# A nanobody against a plasmid-related protein

## The starting interface

The starting design is a nanobody (VHH) that sets its CDR2 and CDR3 loops against the helices and both chain ends of a plasmid-related protein from Pseudomonadota. Every structure here, and every gain, loss or tie, is computed rather than measured.

Target: MTVEETLLNRYGGSPLLSLEQLAEVLHRSKDGLRISLSSDNEMSAKLRSCKVKIGRRIYFKTSAIARVIEEA

Starting nanobody: AVQLQASGGGFVQPGGSLRLSCAASGFTISDSNLGWFRQAPGKEREFVSYIIMRVNFTYYADSVKGRFTISRDNSKNTVYLQMNSLRAEDTATYYCAKGRRGVRSVSAATMDYWGQGTQVTVSS

Folding the sequences together gives this model.
């Protein structure tokens, strides 16, 4: 079992996670995650590097998030 | 020396609940990844649940999803497995195990250290 397989199974095979979905993954509220993504620390920087902006909305690459979690 | 001590097993009727504890010594659980595995007689040791401590990421075998919850208490250096809605097929010896960081595929083969098992028996 891998982290990426778990995320894909949980979120319908999507290559992208929404902010709300990532908050669920990390056991945070949506607002709590939004605030911590602005923080000046290593984990926040790693999560921001997974970000993809599509139009006005932000998403996170599922595969990139999986690697951050695995390496944590 | 790294040690893991699993406890909390016992006899329970189908539909019942148990909470297993895994007390760790020789390392701080917040810097490690820990999991639960189980082995029924005549079967291979199988994955049950795992927690990646630094990001609080948890995941479960399909057979226990929705019924079991892994958690931790860093102040007690202890990991728990809350087992609800127990079934006869959950009968097994349950083991706590310590994994290493950066492992892509978690299995019994990727664990560095094992605790002694605790017996869970689900029977009417």
């Amino acid at each position: 079992m891998t982290v990426e397989e778990t995320l894909l199974n949980r979120y319908g095979g999507s290559p992208l996670l929404s902010l709300e979905q990532l908050a669920e993954v990390l056991h945070r509220s949506k607002d709590g995650l939004r605030i911590s993504l602005s923080s000046d620390n290593e984990m926040s920087a790693k999560l921001r590097s997974c970000k993809v902006k599509i139009g006005r909305r932000i998403y996170f690459k599922t595969s990139a998030i999986a690697r951050v979690i695995e390496e944590a | 020396a790294v040690q893991l001590q699993a406890s909390g097993g016992g006899f329970v009727q189908p539909g019942g609940s148990l909470r297993l504890s895994c007390a760790a010594s020789g390392f701080t659980i917040s810097d490690s990844n820990l999991g639960w595995f189980r082995q029924a007689p005549g079967k291979e040791r199988e994955f049950v649940s795992y927690i990646i401590m630094r990001v609080n990421f948890t995941y479960y075998a399909d057979s226990v999803k929705g019924r079991f919850t892994i958690s931790r208490d860093n102040s007690k250096n202890t990991v728990y497995l809350q087992m609800n809605s127990l079934r006869a097929e959950d009968t097994a010896t349950y083991y706590c195990a310590k994994g290493r960081r950066g492992v892509r595929s978690v299995s019994a083969a990727t664990m560095d250290y094992w605790g002694q098992g605790t017996q869970v028996t689900v029977s009417s």

Numbering is sequential along each chain, not by an antibody scheme. In CDR2, Phe57 lies on a largely hydrophobic patch of target Val3, Thr6, Leu7, Val25 and Ile69, with binder Ile52 and Val55 also meeting Ile69. CDR3 spans the target's ends: its Gly102 and Val106 form backbone hydrogen bonds with target Glu70 and Met1, respectively.

## The hydrophobic patch and its rim

Q: Binder Phe57 covers the patch, and Arg101 hydrogen-bonds to the backbone of target Ala72. What do F57Y and R101E do together?

A: The prediction is about level, so the starting design stays. Tyr57 adds a hydrogen bond to target Thr6, but Glu101 only grazes the target, and binder Thr58 loses its backbone hydrogen bond to target Arg10. Gains and losses may cancel.

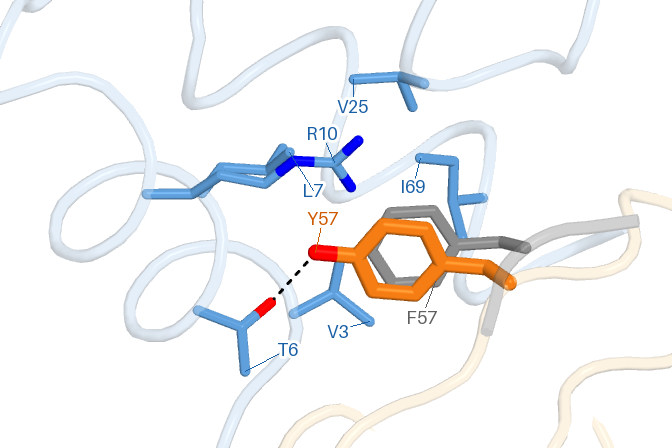
F57Y, with the old side chain gray, the new one orange, and target Val3, Thr6, Leu7, Arg10, Val25 and Ile69 blue. Only one of the repeated predictions is pictured each time, with dashes for its possible hydrogen bonds; only those that persist from model to model count as bonds in the text.

Q: Binder Arg54 rests on target Ala72, and Tyr59 on target Met1 and Thr6. How do R54D and Y59W fare?

A: Predicted affinity falls sharply. No reliable pose emerges, so contacts cannot show which mutation is responsible.

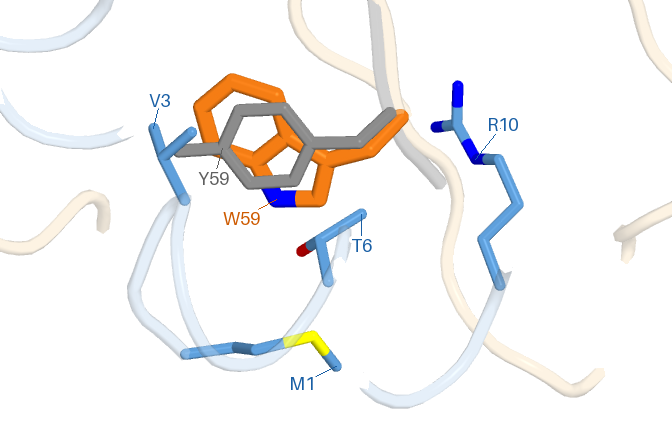
Y59W beside target Met1, Val3, Thr6 and Arg10.

Q: Binder Ser105 only brushes target Met1 and Thr2. What follows from S105R?

A: Predicted affinity rises, making this the best design so far. Arg105 lies against target Thr2 and forms a salt bridge with Glu5. The long, positive side chain probably helps by reaching a carboxylate that serine cannot.

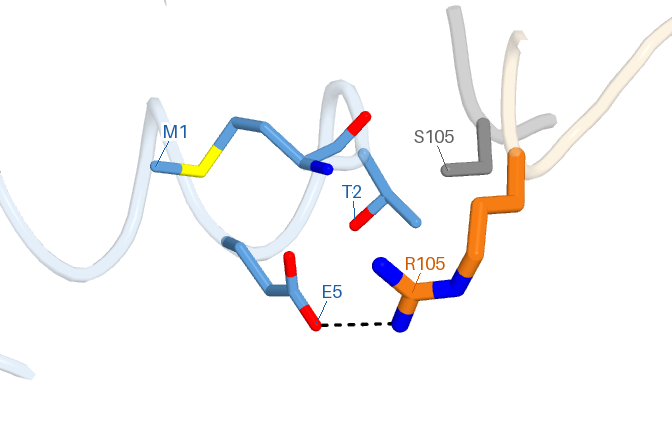
S105R with target Met1, Thr2 and Glu5.

Q: Binder Val55 touches target Ile69 and Ala72, while Val103 skims target Glu70. Where do V55I and V103Y leave the design?

A: It ranks far lower. Ile55 adds target Leu26 to its contacts, Tyr103 remains peripheral, and binder Thr58 loses its bond to target Arg10. These changes do not readily explain so large a drop.

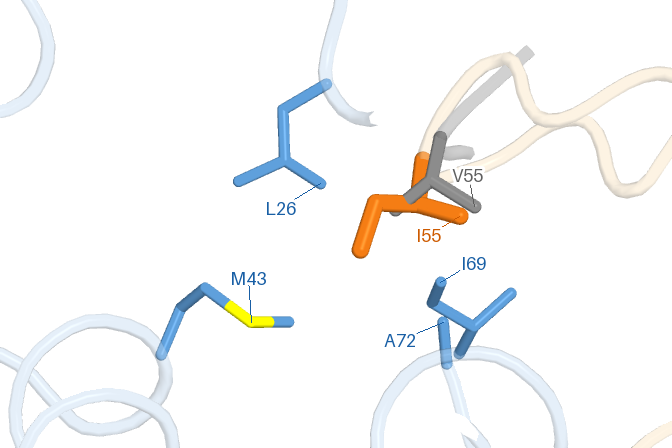
V55I among target Leu26, Met43, Ile69 and Ala72.

Q: Binder Ser32, in CDR1, has no steady target contact, while Phe57 touches the patch and target Arg10. What happens with S32N and F57Y?

A: The pair comes out ahead in the prediction and is carried forward with S105R. Asn32 makes no steady contact either. Tyr57 stays on the patch and hydrogen-bonds to target Thr6, although binder Thr58 lets go of target Arg10. The new hydroxyl plausibly helps, but this step does not isolate it.

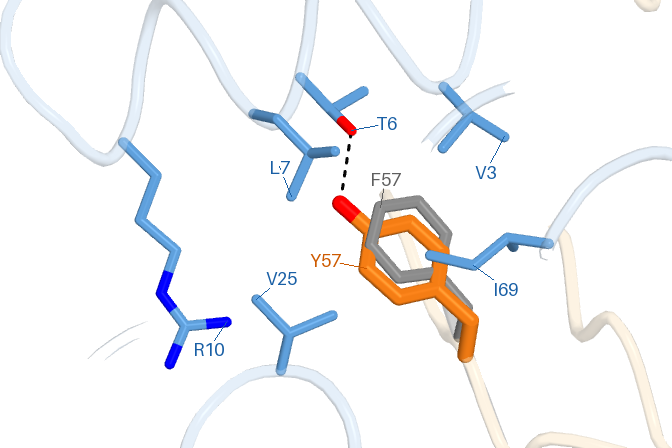
F57Y against target Val3, Thr6, Leu7, Arg10, Val25 and Ile69.

Q: Binder Tyr57 now bonds to target Thr6, and Arg104 lies against target Thr2 and Glu70. What is the effect of Y57F with R104S?

A: The result is expected to be a much weaker binder. Phe57 lacks the Thr6 bond and Ser104 hardly reaches the target. Either loss could matter, and the return of binder Thr58's bond to target Arg10 does not compensate.

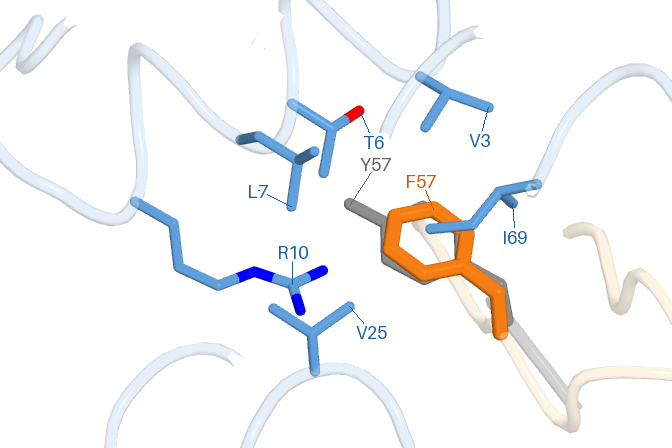
Y57F with target Val3, Thr6, Leu7, Arg10, Val25 and Ile69.

## Around target His27 and Ile69

Q: Binder Asn56 touches target His27 and bonds to it through the backbone, while Val103 skims target Glu70. How do N56V and V103L compare?

A: The design ranks higher, and both mutations join the best design so far. Val56 keeps both His27 interactions, and Leu103 stays peripheral. Binder framework residue Phe47 gains contact with target Met1, while binder Val55 leaves target Ile69. Valine may suit the histidine ring, but the contacts single out neither mutation.

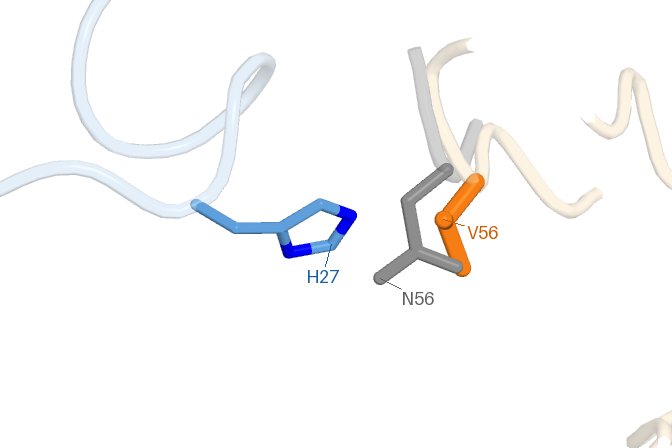
N56V next to target His27.

Q: Binder Ile52 sits against target Ile69, and Arg54 against target Ala72. What do I52T and R54V bring?

A: They come out far behind in the prediction, with no dependable pose. A smaller, polar threonine may cover Ile69 poorly, though losing Arg54 could matter as much.

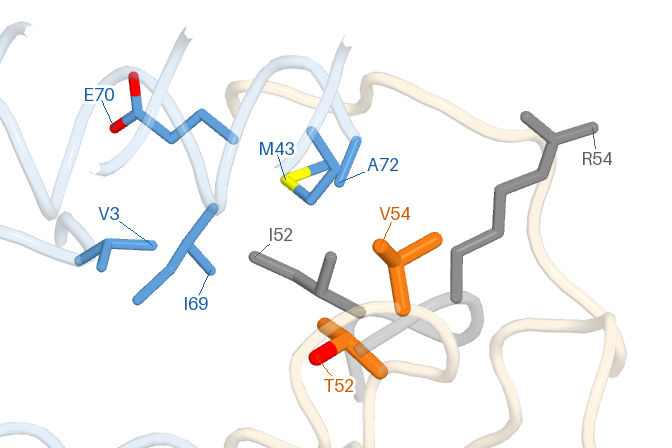
R54V and I52T with target Val3, Met43, Ile69, Glu70 and Ala72.

Q: What if that contact between binder Ile52 and target Ile69 is changed alone, by I52M?

A: Predicted affinity falls. Met52 reaches target Val3 and Glu70 as well as Ile69, and binder Val55 shifts from target Ala72 to Ile69. Branched isoleucine probably fits better than flexible methionine, despite touching less.

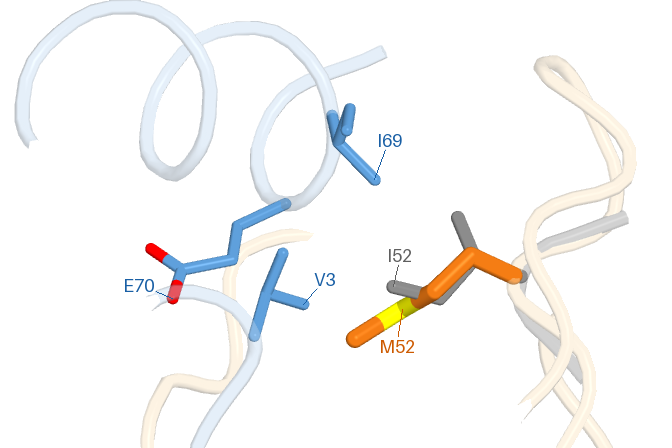
I52M near target Val3, Ile69 and Glu70.

## The target's C-terminus and the adjoining patch

Q: Binder Arg101 bonds to the backbone of target Ala72, and Val106 pairs backbones with target Met1. What comes of R101S and V106W?

A: The design ranks much lower. Trp106 keeps the backbone bond, but Ser101 scarcely meets Ala72. Binder Phe47 and Arg104 also lose target Met1 and Thr2, respectively. Since the earlier pair containing R101E was level, tryptophan's bulk may contribute.

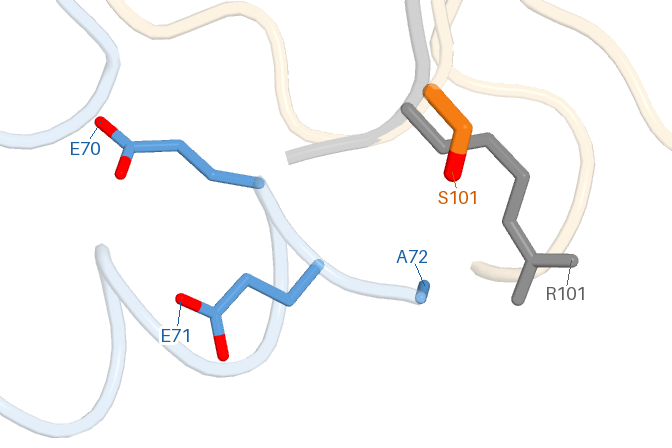
R101S beside target Glu70, Glu71 and Ala72.

Q: With binder Tyr57 on the patch and Arg101 bonded to target Ala72, how do Y57L and R101F fare?

A: Predicted affinity drops steeply, and the nanobody cannot be placed with confidence. Leucine may be a poor substitute for the broad ring, but its effect cannot be separated from that of Phe101.

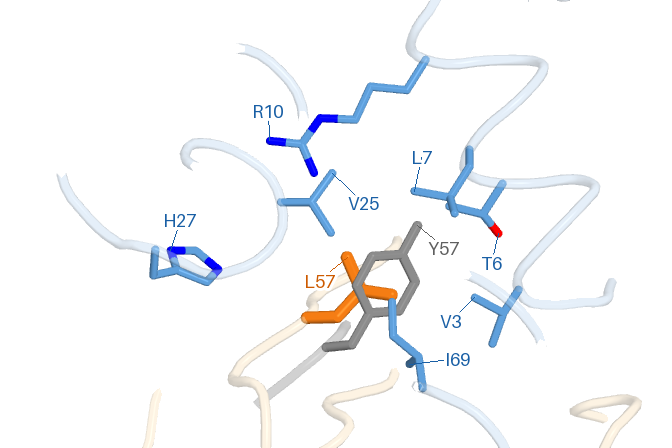
Y57L amid target Val3, Thr6, Leu7, Arg10, Val25, His27 and Ile69.

Q: Binder Gly102 and Val106 pair backbones with target Glu70 and Met1. What happens with G102H and V106F?

A: This step comes out far behind in the prediction. Phe106 retains its bond, while His102 trades Glu70 for bonds to the backbone of target Glu71 and Ala72. Added bulk at either position may reseat CDR3 unfavorably.

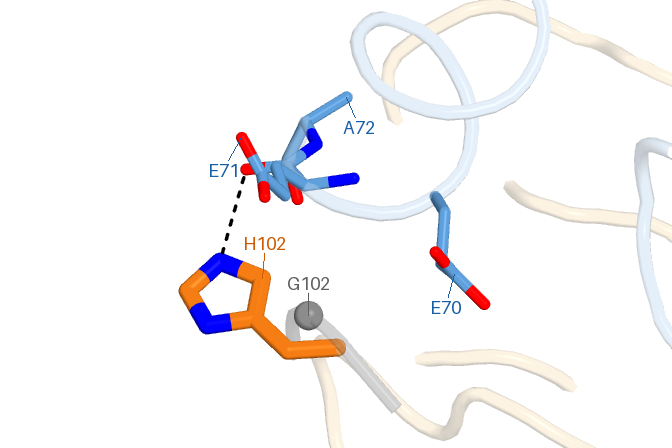
G102H with target Glu70, Glu71 and Ala72.

Q: Binder Arg54 touches target Ala72, and Tyr57 covers the patch. Where do R54K and Y57E lead?

A: A far weaker binder is expected. Lys54 still meets Ala72, but Glu57 retains only target Ile69, and binder Val56 loses its bond to target His27. Placing a charge on a hydrophobic surface is the likelier cost.

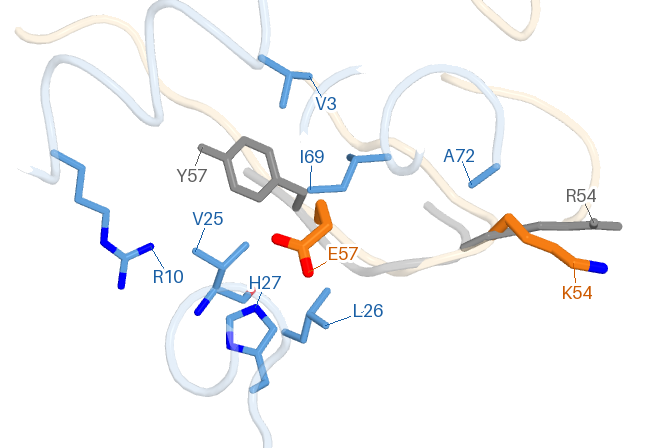
Y57E and R54K with target Val3, Arg10, Val25, Leu26, His27, Ile69 and Ala72.

## Along the target's N-terminal helix

Q: Binder Val56 rests on target His27, and Arg105 forms a salt bridge with target Glu5. What do V56G and R105S do?

A: The design ranks lower. Gly56 keeps only the backbone bond to His27, and Ser105 loses the salt bridge. Undoing S105R, which helped alone, probably explains at least part of the decline.

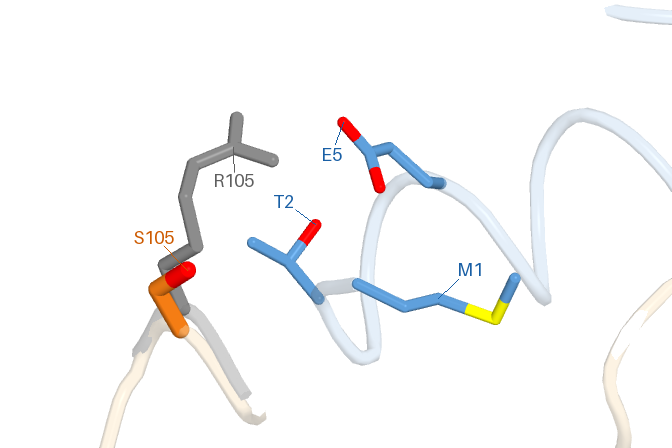
R105S near target Met1, Thr2 and Glu5.

Q: Binder Tyr59 lies on target Met1 and Thr6. How does Y59I compare?

A: Predicted affinity is essentially unchanged, and Tyr59 stays. Ile59 touches the same residues, although binder Arg104 loses target Thr2. A nonpolar surface seems sufficient here, with or without a ring.

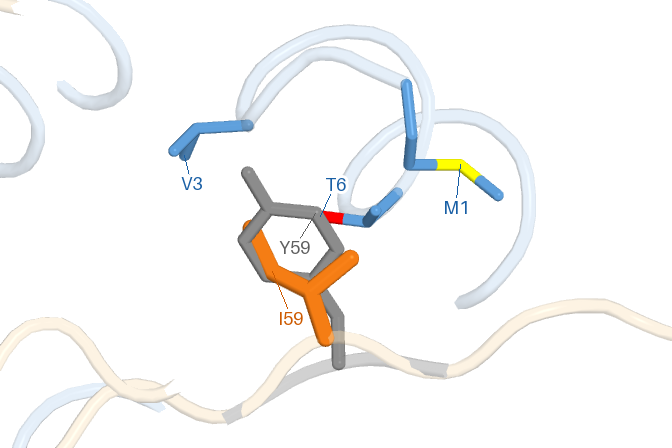
Y59I beside target Met1, Val3 and Thr6.

Q: Binder Gly102 bonds to target Glu70, while Arg105 engages target Thr2 and Glu5. What follows from G102R and R105H?

A: The pair comes out behind in the prediction. Arg102 preserves the backbone bond and adds contact with target Glu71. His105 keeps Thr2 but loses the salt bridge, a plausible cost of its shorter, mostly neutral side chain.

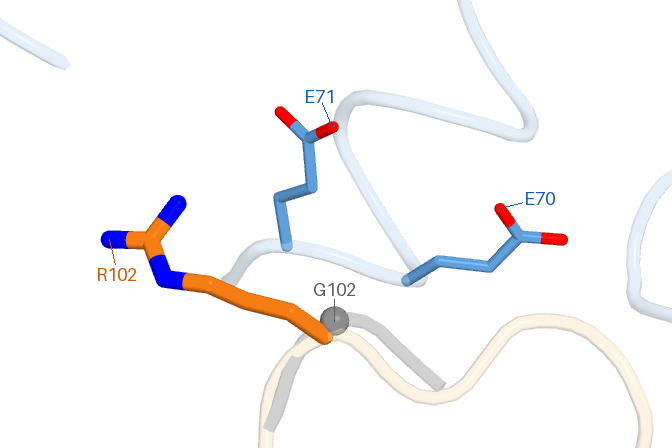
G102R next to target Glu70 and Glu71.

Q: Binder Tyr59 contacts target Met1 and Thr6, and Arg104 contacts target Thr2 and Glu70. What is the effect of Y59D with R104L?

A: Predicted affinity falls a long way. Asp59 swaps its packing for a salt bridge with target Arg10, and Leu104 keeps only Thr2. Binder Tyr57 also loses its bond to target Thr6 and its contact with Leu7. The new charge pair apparently cannot repay these losses.

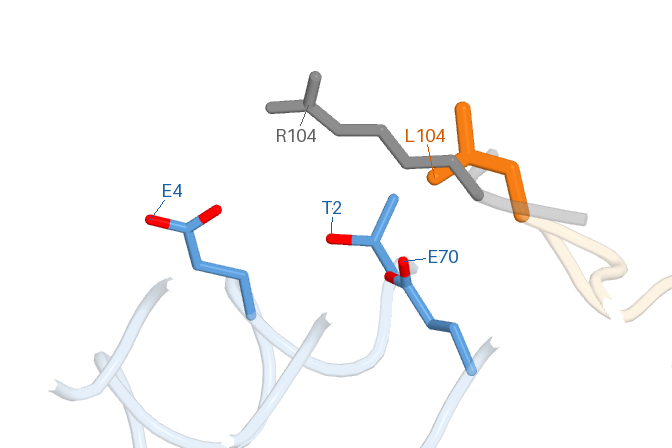
R104L with target Thr2, Glu4 and Glu70.

## The whole interface

The best design overall carries S32N, N56V, F57Y, V103L and S105R. It ranks far higher than the start, and its interface is predicted with confidence.

Final nanobody: AVQLQASGGGFVQPGGSLRLSCAASGFTISDNNLGWFRQAPGKEREFVSYIIMRVVYTYYADSVKGRFTISRDNSKNTVYLQMNSLRAEDTATYYCAKGRRGLRRVSAATMDYWGQGTQVTVSS

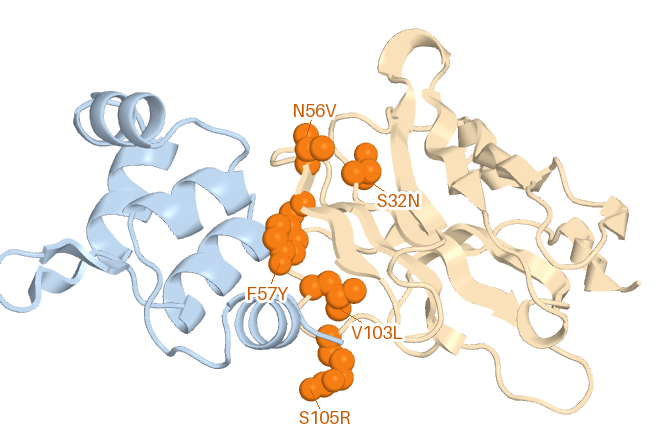
The final complex, with the target pale blue, the binder pale orange and side chains that differ from the start as orange spheres.

In the binder's CDR2, the predictions favor an aromatic ring at 57 on the hydrophobic patch, with tyrosine adding a hydrogen bond to target Thr6. Around it they favor isoleucine at 52 against target Ile69, and tyrosine or isoleucine at 59 over target Met1 and Thr6. Valine at 56 suits target His27, although it, Tyr57, Asn32 and Leu103 all arrived through paired mutations.

In CDR3, the clearest preference is for arginine at 105, reaching target Glu5. The favored design also keeps Arg101 and Arg104 against the target's ends, and the compact Gly102 and Val106 in backbone hydrogen bonds.

The predictions argue against methionine at 52 and, less directly because the evidence comes from pairs, against losing the ring at 57, placing acids at 57 or 59, replacing Arg54 or Arg104, and putting large aromatics at 106. Extra contacts alone do not ensure higher predicted affinity.